Scientist: Which surface does this binder cover on ribosomal protein uL10 from Malacoplasma penetrans?

Target: MKKIIQFKDNLSSEISEQIKSSKSFIIFEYLGLDAATITKLRKDLFKTGSKLLVLKNNILRRALEKANIKEFGDLVGPNAIVWGTEDEIAPLKEVFNLTKDNECIKIKGSYVEGTFLDAQKTMSIASLPNREGLYSMLLSCLTGPIRGVLYALKAVSETKN

Starting binder, a 63-residue minibinder: GSSERRLLRNLVNSVTSGDEDEFKSNAKRFIKSGEPDDVYEFIDLLEFDDQETELRKIVEKLQ

Folding the sequences together gives this model.
């Protein structure tokens, strides 16, 4: 066996294992995105428990095949993959937020807890408010009497020093 | 083997974290195992943005 072929197979297997152990991953095309933006995205993602890797398509394709993931079809253009092990949606949200300022980014799709989401579904899921945002929306629907009670409880809490 | 796979995992993790010192440390271990060409192949298979030239320079100095 030639060393180069074995090395490529080992790298593909390692990436496949990390993808399979992830809670979610997302693939996007980054043609036209500058290096400083990718570097910042990588650092921001790492702080939230996600990983960004830019792979040549034949390695990325092989890793997906090893994980029995076939929904991405032919990967065209330069692609990046982001995956996370701690939050099901964080990879999707961070990439979605990047598309707001970078029209050149093309989301190819995602996996969330083993379920494939095409590009449109990926964007829909990524646009949902976070858990805290969800709670804030619910509280804003409970205006008036409940809001008054919450302010009264807060005032009592502040006077018990 | 499993030790080669562990070194490769560490190399991948150093790139995803963006820690250049960690990359240097992992590349050195890979070179000492007798496989310096594998680190160059790793860099070639990862489309690093503006860092590819610097990573190649780092590996050259370790040999």
């Amino acid at each position: 066996m030639k060393k180069i072929i074995q090395f490529k197979d080992n790298l593909s297997s390692e990436i496949s294992e990390q993808i399979k152990s992830s809670k979610s991953f997302i693939i996007f095309e980054y043609l036209g995105l500058d290096a400083a933006t990718i570097t910042k995205l990588r650092k921001d993602l790492f702080k939230t428990g996600s990983k960004l890797l830019v792979l040549k398509n034949n390695i990325l394709r092989r890793a997906l095949e090893k994980a029995n993931i076939k929904e991405f079809g032919d990967l065209v253009g330069p692609n990046a993959i982001v995956w996370g092990t701690e939050d099901e949606i964080a990879p999707l949200k961070e990439v979605f937020n990047l598309t707001k300022d970078n029209e050149c980014i093309k989301i190819k799709g995602s996996y969330v807890e083993g379920t494939f989401l095409d590009a449109q579904k990926t964007m829909s899921i990524a646009s949902l408010p976070n858990r805290e945002g969800l709670y804030s929306m619910l509280l804003s629907c409970l205006t008036g009497p409940i809001r008054g009670v919450l302010y009264a409880l807060k005032a009592v809490s502040e006077t018990k020093n | 083997g499993s030790s080669e796979r562990r070194l490769l995992r560490n190399l991948v993790n150093s790139v995803t974290s963006g820690d250049e010192d960690e990359f240097k440390s992992n590349a050195k271990r890979f070179i000492k195992s007798g496989e310096p060409d594998d680190v160059y192949e790793f860099i070639d298979l990862l489309e690093f943005d503006d860092q590819e030239t610097e990573l190649r320079k780092i590996v050259e100095k370790l040999q």

Colleague: It covers the target's first helix, where F7 and L11 lie among charged residues such as K3, K8 and E14, then the strand from K51 to L55, the loop residue K56, and a second helix bearing A35, I38 and R42. The structures and binding effects here are plausible, but all are computed, not measured.

Scientist: Could L8I cost the binder some of its grip on the target?

Colleague: No, the predicted grip tightens. In the binder's first helix, leucine rests against the target's F7, N10 and L11. Isoleucine keeps all three and reaches E14 too, so its branching may fit better. This becomes the current lead.

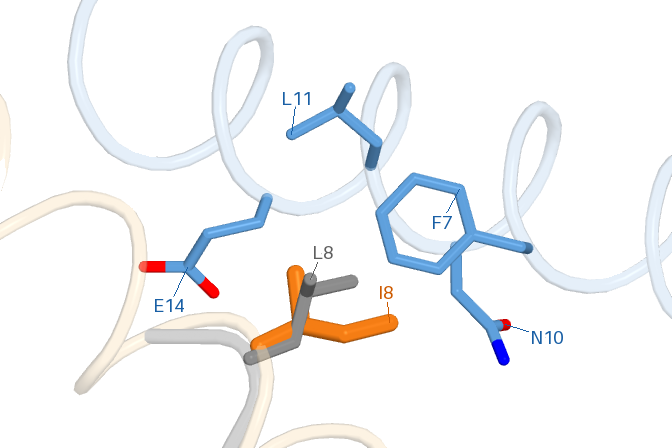
L8I beside target F7, N10, L11 and E14, with the old side chain gray, the new one orange and target residues blue. Dashes in these pictures mark polar contacts in a single prediction; some don't hold up in repeat predictions, and the text doesn't count them.

Scientist: What does D38L/E47D/F48M do to affinity?

Colleague: Raises it, by prediction, and all three swaps carry forward. In the binder's third helix, L38 meets the target's I4 and F7, where aspartate had no lasting contact. In the following loop, D47 adds a backbone hydrogen bond to target Y30. Beside it, phenylalanine only grazed target V54, whereas flexible M48 nestles against A35, I38 and V54. Better hydrophobic coverage probably helps, though no swap can be credited alone.

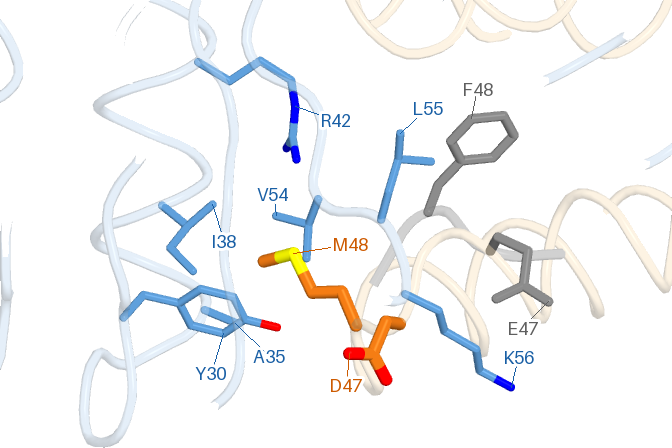
E47D and F48M near target Y30, A35, I38, V54 and K56, with the old binder laid onto the new pose.

Scientist: Would the binder bind better or worse after I8K?

Colleague: Far worse, the prediction says, and no reliable placement emerges. Isoleucine sat against the target's F7 and L11, and a charged lysine presumably suits that greasy spot poorly. I8 stays.

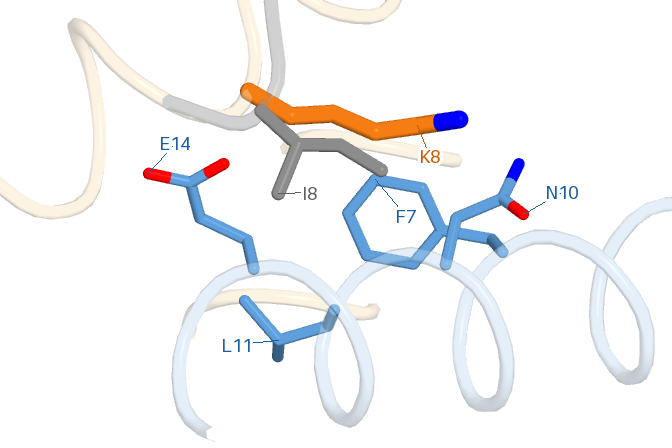
I8K with target F7, N10, L11 and E14.

Scientist: Tell me whether F30Q affects binding.

Colleague: It doesn't appear to in the prediction. Glutamine in the binder's second helix loses the ring's contact with target F7, but the binder's E4 and L45 pick up that residue, perhaps compensating. The current lead keeps F30.

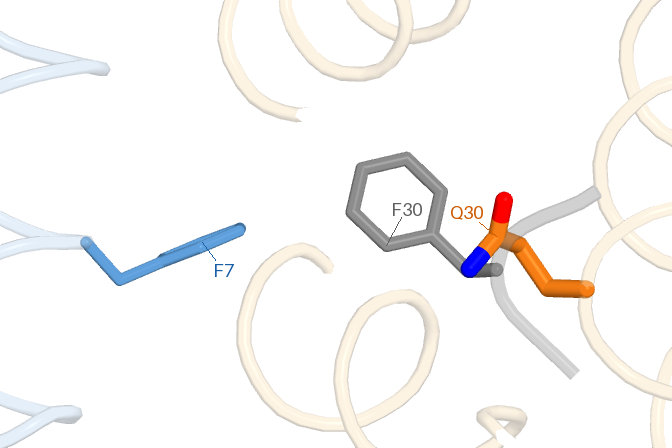
F30Q with target F7.

Scientist: Does T16G make this a better or a worse binder?

Colleague: A better one, as modelled. Threonine in the binder's first helix leaned on the target's K51 and L53. Glycine instead makes a backbone-to-backbone hydrogen bond with target L52, suggesting that losing the side chain lets the two chains draw closer. The binder's V12 also shifts from target I15 to W83. G16 is kept.

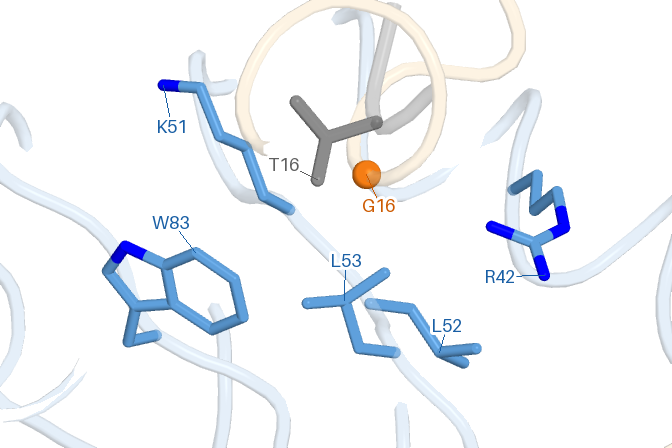
T16G with target K51, L52, L53 and W83.

Scientist: Rate E35W/L38V/Q51E as positive, negative or null for affinity.

Colleague: Most likely negative, going by the prediction. Tryptophan in the binder's loop gives up a salt bridge to target K3, and the shorter V38 touches target F7 but no longer K3. E51, in the fourth helix, gains a salt bridge to target R42. The losses may outweigh that gain, and none of these swaps is kept.

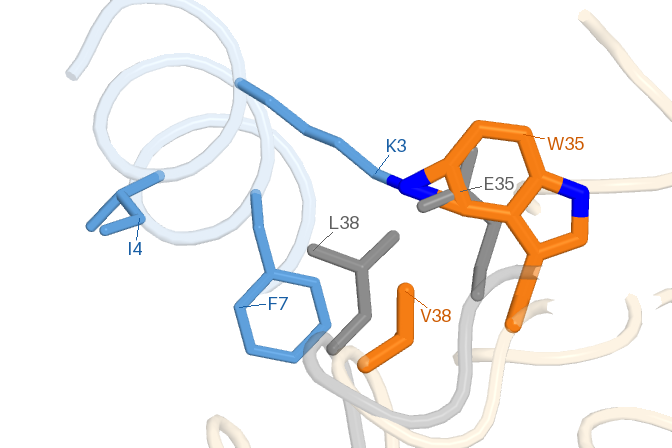
L38V and E35W with target K3, I4 and F7.

Scientist: Could V15E loosen the grip?

Colleague: Yes, the predicted grip loosens sharply, leaving no dependable pose. The binder's V15 lies against target L53 while its backbone hydrogen-bonds to target R42. Pressing a charge against that leucine is probably costly, so valine stays.

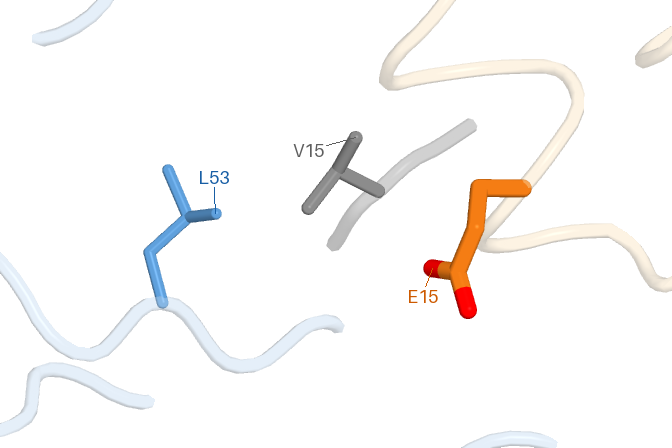
V15E beside target L53, with the variant laid onto the earlier design's pose.

Scientist: What does R9N/L38I do to affinity?

Colleague: Reduces it greatly in the prediction. The binder's N9 still touches target E14 and hydrogen-bonds to it, but lacks arginine's complementary charge. Its I38 keeps target F7 and loses K3, while its F30 slips off F7. These modest changes don't fully explain so large a drop. The current lead stands.

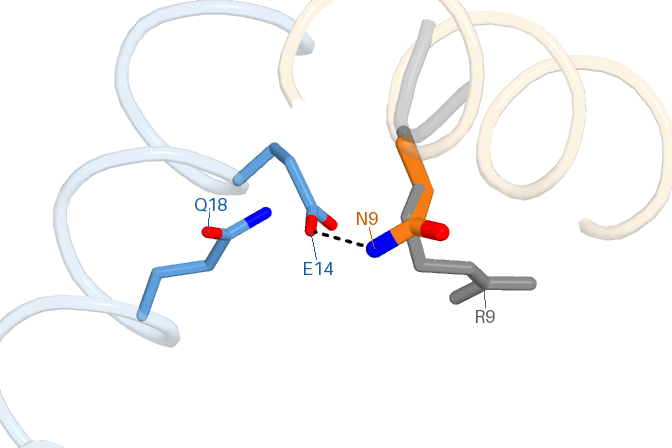
R9N with target E14 and Q18.

Scientist: Would it bind better or worse after S17A?

Colleague: Neither; binding is expected to be similar. Serine in the binder's first helix rests on target F46, while alanine only brushes F46 and K51. The hydroxyl seems to contribute little, but the swap isn't adopted.

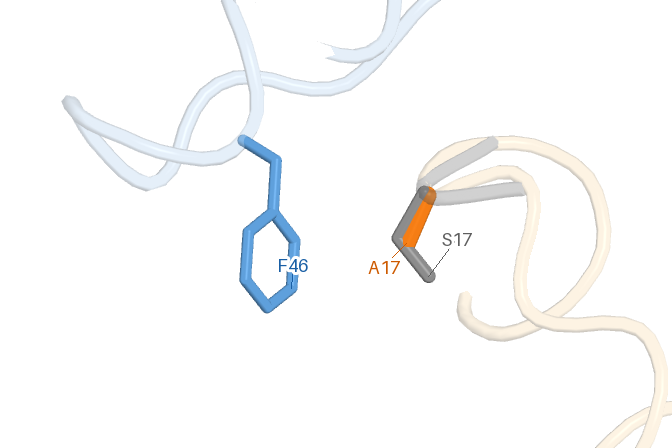
S17A with target F46.

Scientist: Tell me whether F30Y changes binding.

Colleague: Not appreciably, as computed. Tyrosine hardly reaches target F7, which phenylalanine lay against. Since glutamine is tolerated too, this contact looks dispensable. The binder retains F30.

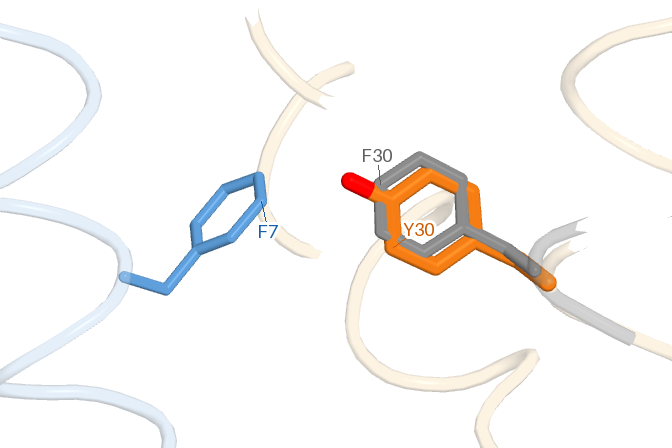
F30Y with target F7.

Scientist: Is the binder better or worse with S14A/L45Q?

Colleague: Better, in the prediction, and both swaps join the current lead. The binder's position 14 has no stable target contact either way. Q45, in its third helix, lies against the target's K8 and L11 and bonds backbone to backbone with K56, just as leucine did. The contacts don't explain the gain, though alanine generally favors a helix.

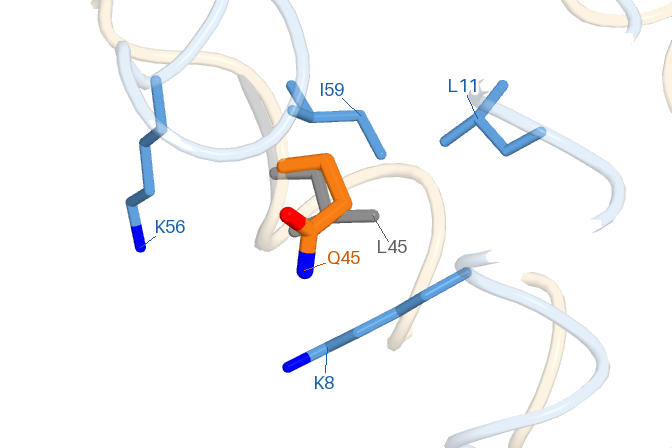
L45Q with target K8, L11, K56 and I59.

Scientist: How would you rate E4Q/I8K/E41W for affinity?

Colleague: Strongly negative, by prediction. The binder's Q4 drops a hydrogen bond to target N10, and its new lysine loses target L11 and E14. W41 spreads over the target's I4, F7, K8, L11 and I59 but forfeits the salt bridge to K8. I8K is harmful alone, making it the main suspect and leaving tryptophan's worth unclear. Nothing carries forward.

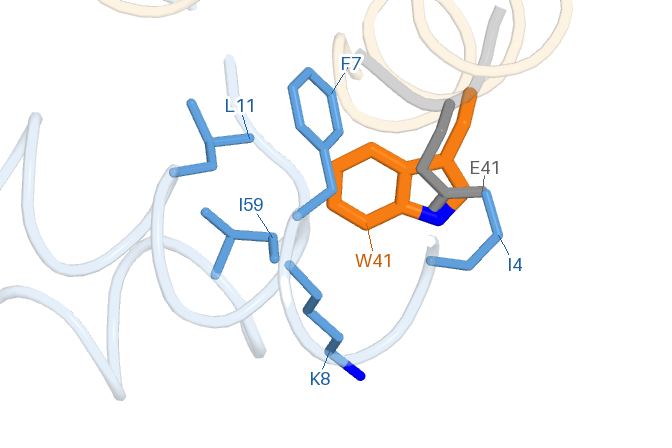
E41W with target I4, F7, K8, L11 and I59.

Scientist: Could D47F cost the binder some grip?

Colleague: Yes, a great deal of its predicted grip. The binder's D47 makes backbone hydrogen bonds to the target's Y30 and V54 and lies along V54, L55 and K56. Phenylalanine keeps only a glancing touch on V54. The bulky ring probably unseats the loop from the strand, so D47 stays.

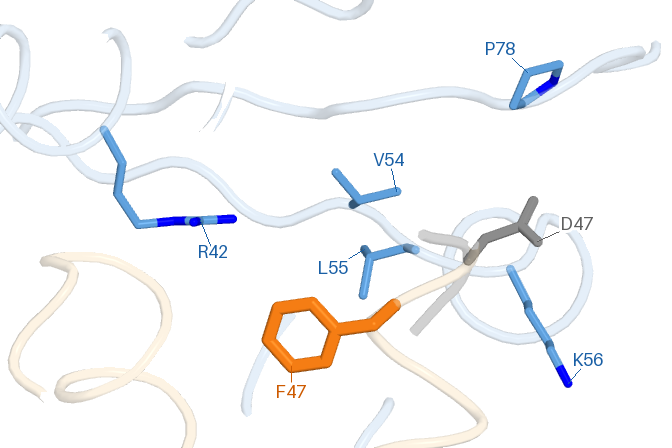
D47F with target R42, V54, L55, K56 and P78.

Scientist: What does R5L/L38V/E41R do to affinity?

Colleague: Leaves it about the same, as modelled. The binder's L5 touches target N10 but abandons salt bridges to E14 and E17. V38 still meets target F7, while R41 loses the bridge to target K8 and sits near the like-charged K3. New packing by the binder's V12 and Q45 may compensate, or those bridges may matter little. The current lead is unchanged.

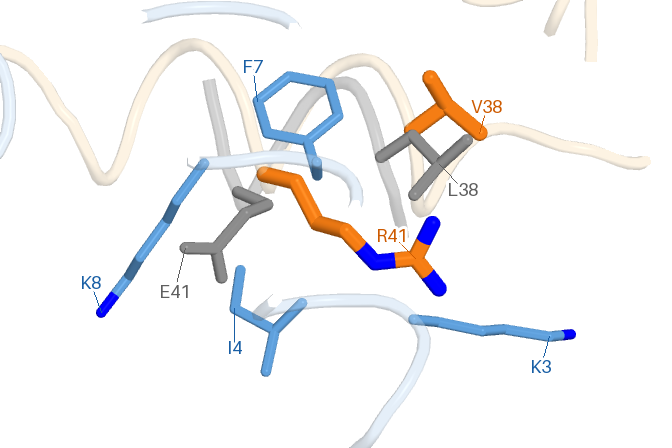
E41R and L38V with target K3, I4, F7 and K8.

Scientist: Would binding be better or worse after V12I?

Colleague: Neither, the prediction suggests. The larger side chain in the binder's first helix adds the target's L11 and E14 to its contact with W83. However, the binder's R5 loses its bonds to target S13 and E17, possibly cancelling the benefit. The current lead keeps valine.

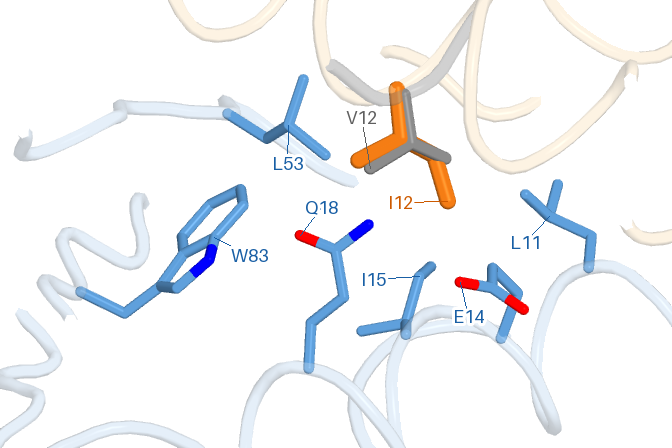
V12I with target L11, E14, L53 and W83.

Scientist: Tell me whether I8L/V15D/D47V/M48I affects binding.

Colleague: It seems to: predicted binding weakens drastically, with no trustworthy pose. The swaps undo the favorable isoleucine at binder position 8, put a charge where valine met target L53, and alter both loop residues lying on target V54. V15D echoes the harmful V15E, but blame can't be apportioned. All are dropped.

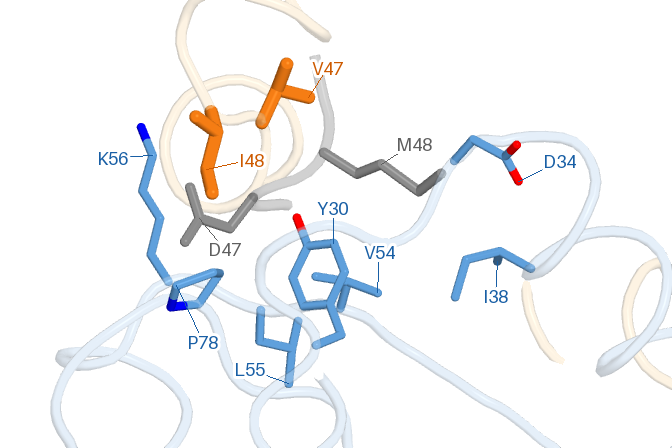
D47V and M48I near target Y30, I38, V54 and K56, with the variant laid onto the earlier design's pose.

Scientist: Does R9E/N13H/E41M/L46Y give a better or a worse binder?

Colleague: A much worse one, by prediction. The binder's E9 faces target E14 with like charge, where arginine formed a salt bridge. H13 loses a hydrogen bond to target Q18, and M41 the bridge to target K8. In the loop, Y46 gains a hydrogen bond to target R42, where leucine merely skimmed the strand. Repulsion is a plausible contributor, and the current lead stands.

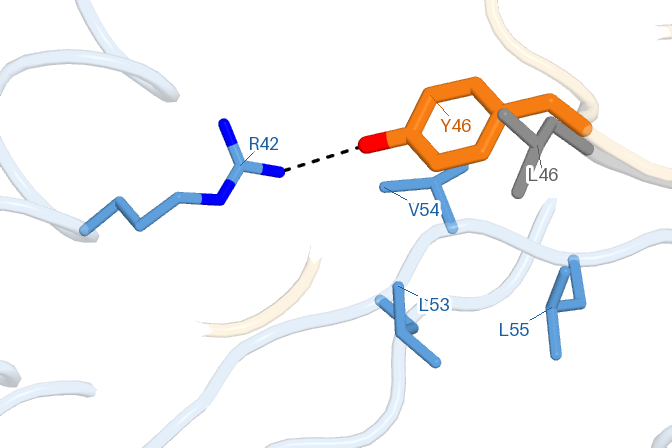
L46Y with target R42, L53, V54 and L55.

Scientist: Rate N13W/G18W/Q45E as positive, negative or null.

Colleague: Heavily negative, as computed. The binder's W13 keeps target K51 but loses the hydrogen bond to Q18. W18 leans on target R42, which the loop glycine scarcely reached, and E45 adds target I59 and a salt bridge to K8. These mostly added contacts don't explain the fall, though replacing glycine could strain the loop. None is kept.

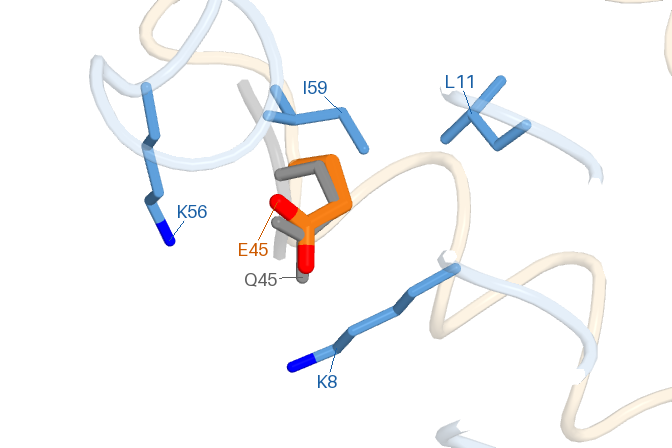
Q45E with target K8, L11, K56 and I59.

Scientist: Could V12I/S33R/D50E/Q51E cost the binder some grip?

Colleague: No, the predicted grip tightens, and all four are kept. The binder's I12 extends from target W83 to L11, E14 and L53, while position 33 still has no lasting contact. In the fourth helix, the longer E50 adds a hydrogen bond to the backbone of target A35, and E51 forms a salt bridge with R42. V12I alone is neutral and Q51E also appears in a weaker design, so the gain may depend on the combination.

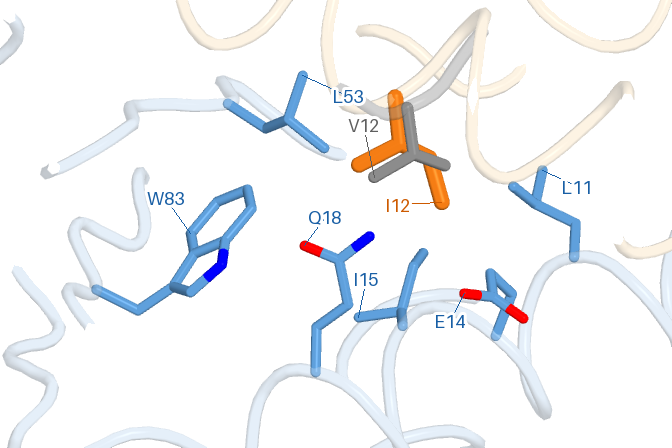
V12I with target L11, E14, L53 and W83.

Scientist: Which design comes out best overall?

Colleague: That one, predicted to bind far better than the start, with a confidently modelled interface. It carries L8I/V12I/S14A/T16G/S33R/D38L/L45Q/E47D/F48M/D50E/Q51E.

Final binder: GSSERRLIRNLINAVGSGDEDEFKSNAKRFIKRGEPDLVYEFIDQLDMDEEETELRKIVEKLQ

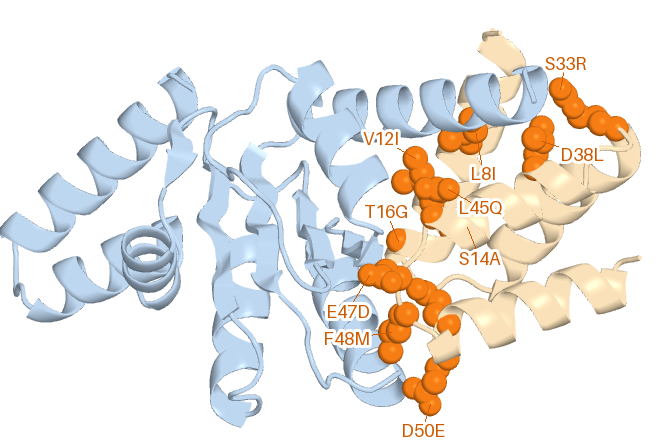
The whole final complex, with the target pale blue, the binder pale orange and side chains that differ from the start as orange spheres.

Scientist: So what does this target want from a binder?

Colleague: The predictions favor hydrophobic side chains over the target's F7 and L11, from binder I8, L38 and F42, with valine or isoleucine at 12 against W83. Along the target's strand, they favor valine at binder position 15 against L53, and glycine at 16 for a backbone bond to L52. The binder's loop does well with compact D47 along target V54 to K56, and M48 reaching A35 and I38.

Around these, the favored design pairs binder R9 with target E14, N13 with Q18, and E51 with R42, though none of those pairings is tested alone. Binder positions 17 and 30 look tolerant. The predictions argue against lysine at binder position 8, an acid at 15, a bulky ring at 47 and, less certainly, giving up arginine at 9.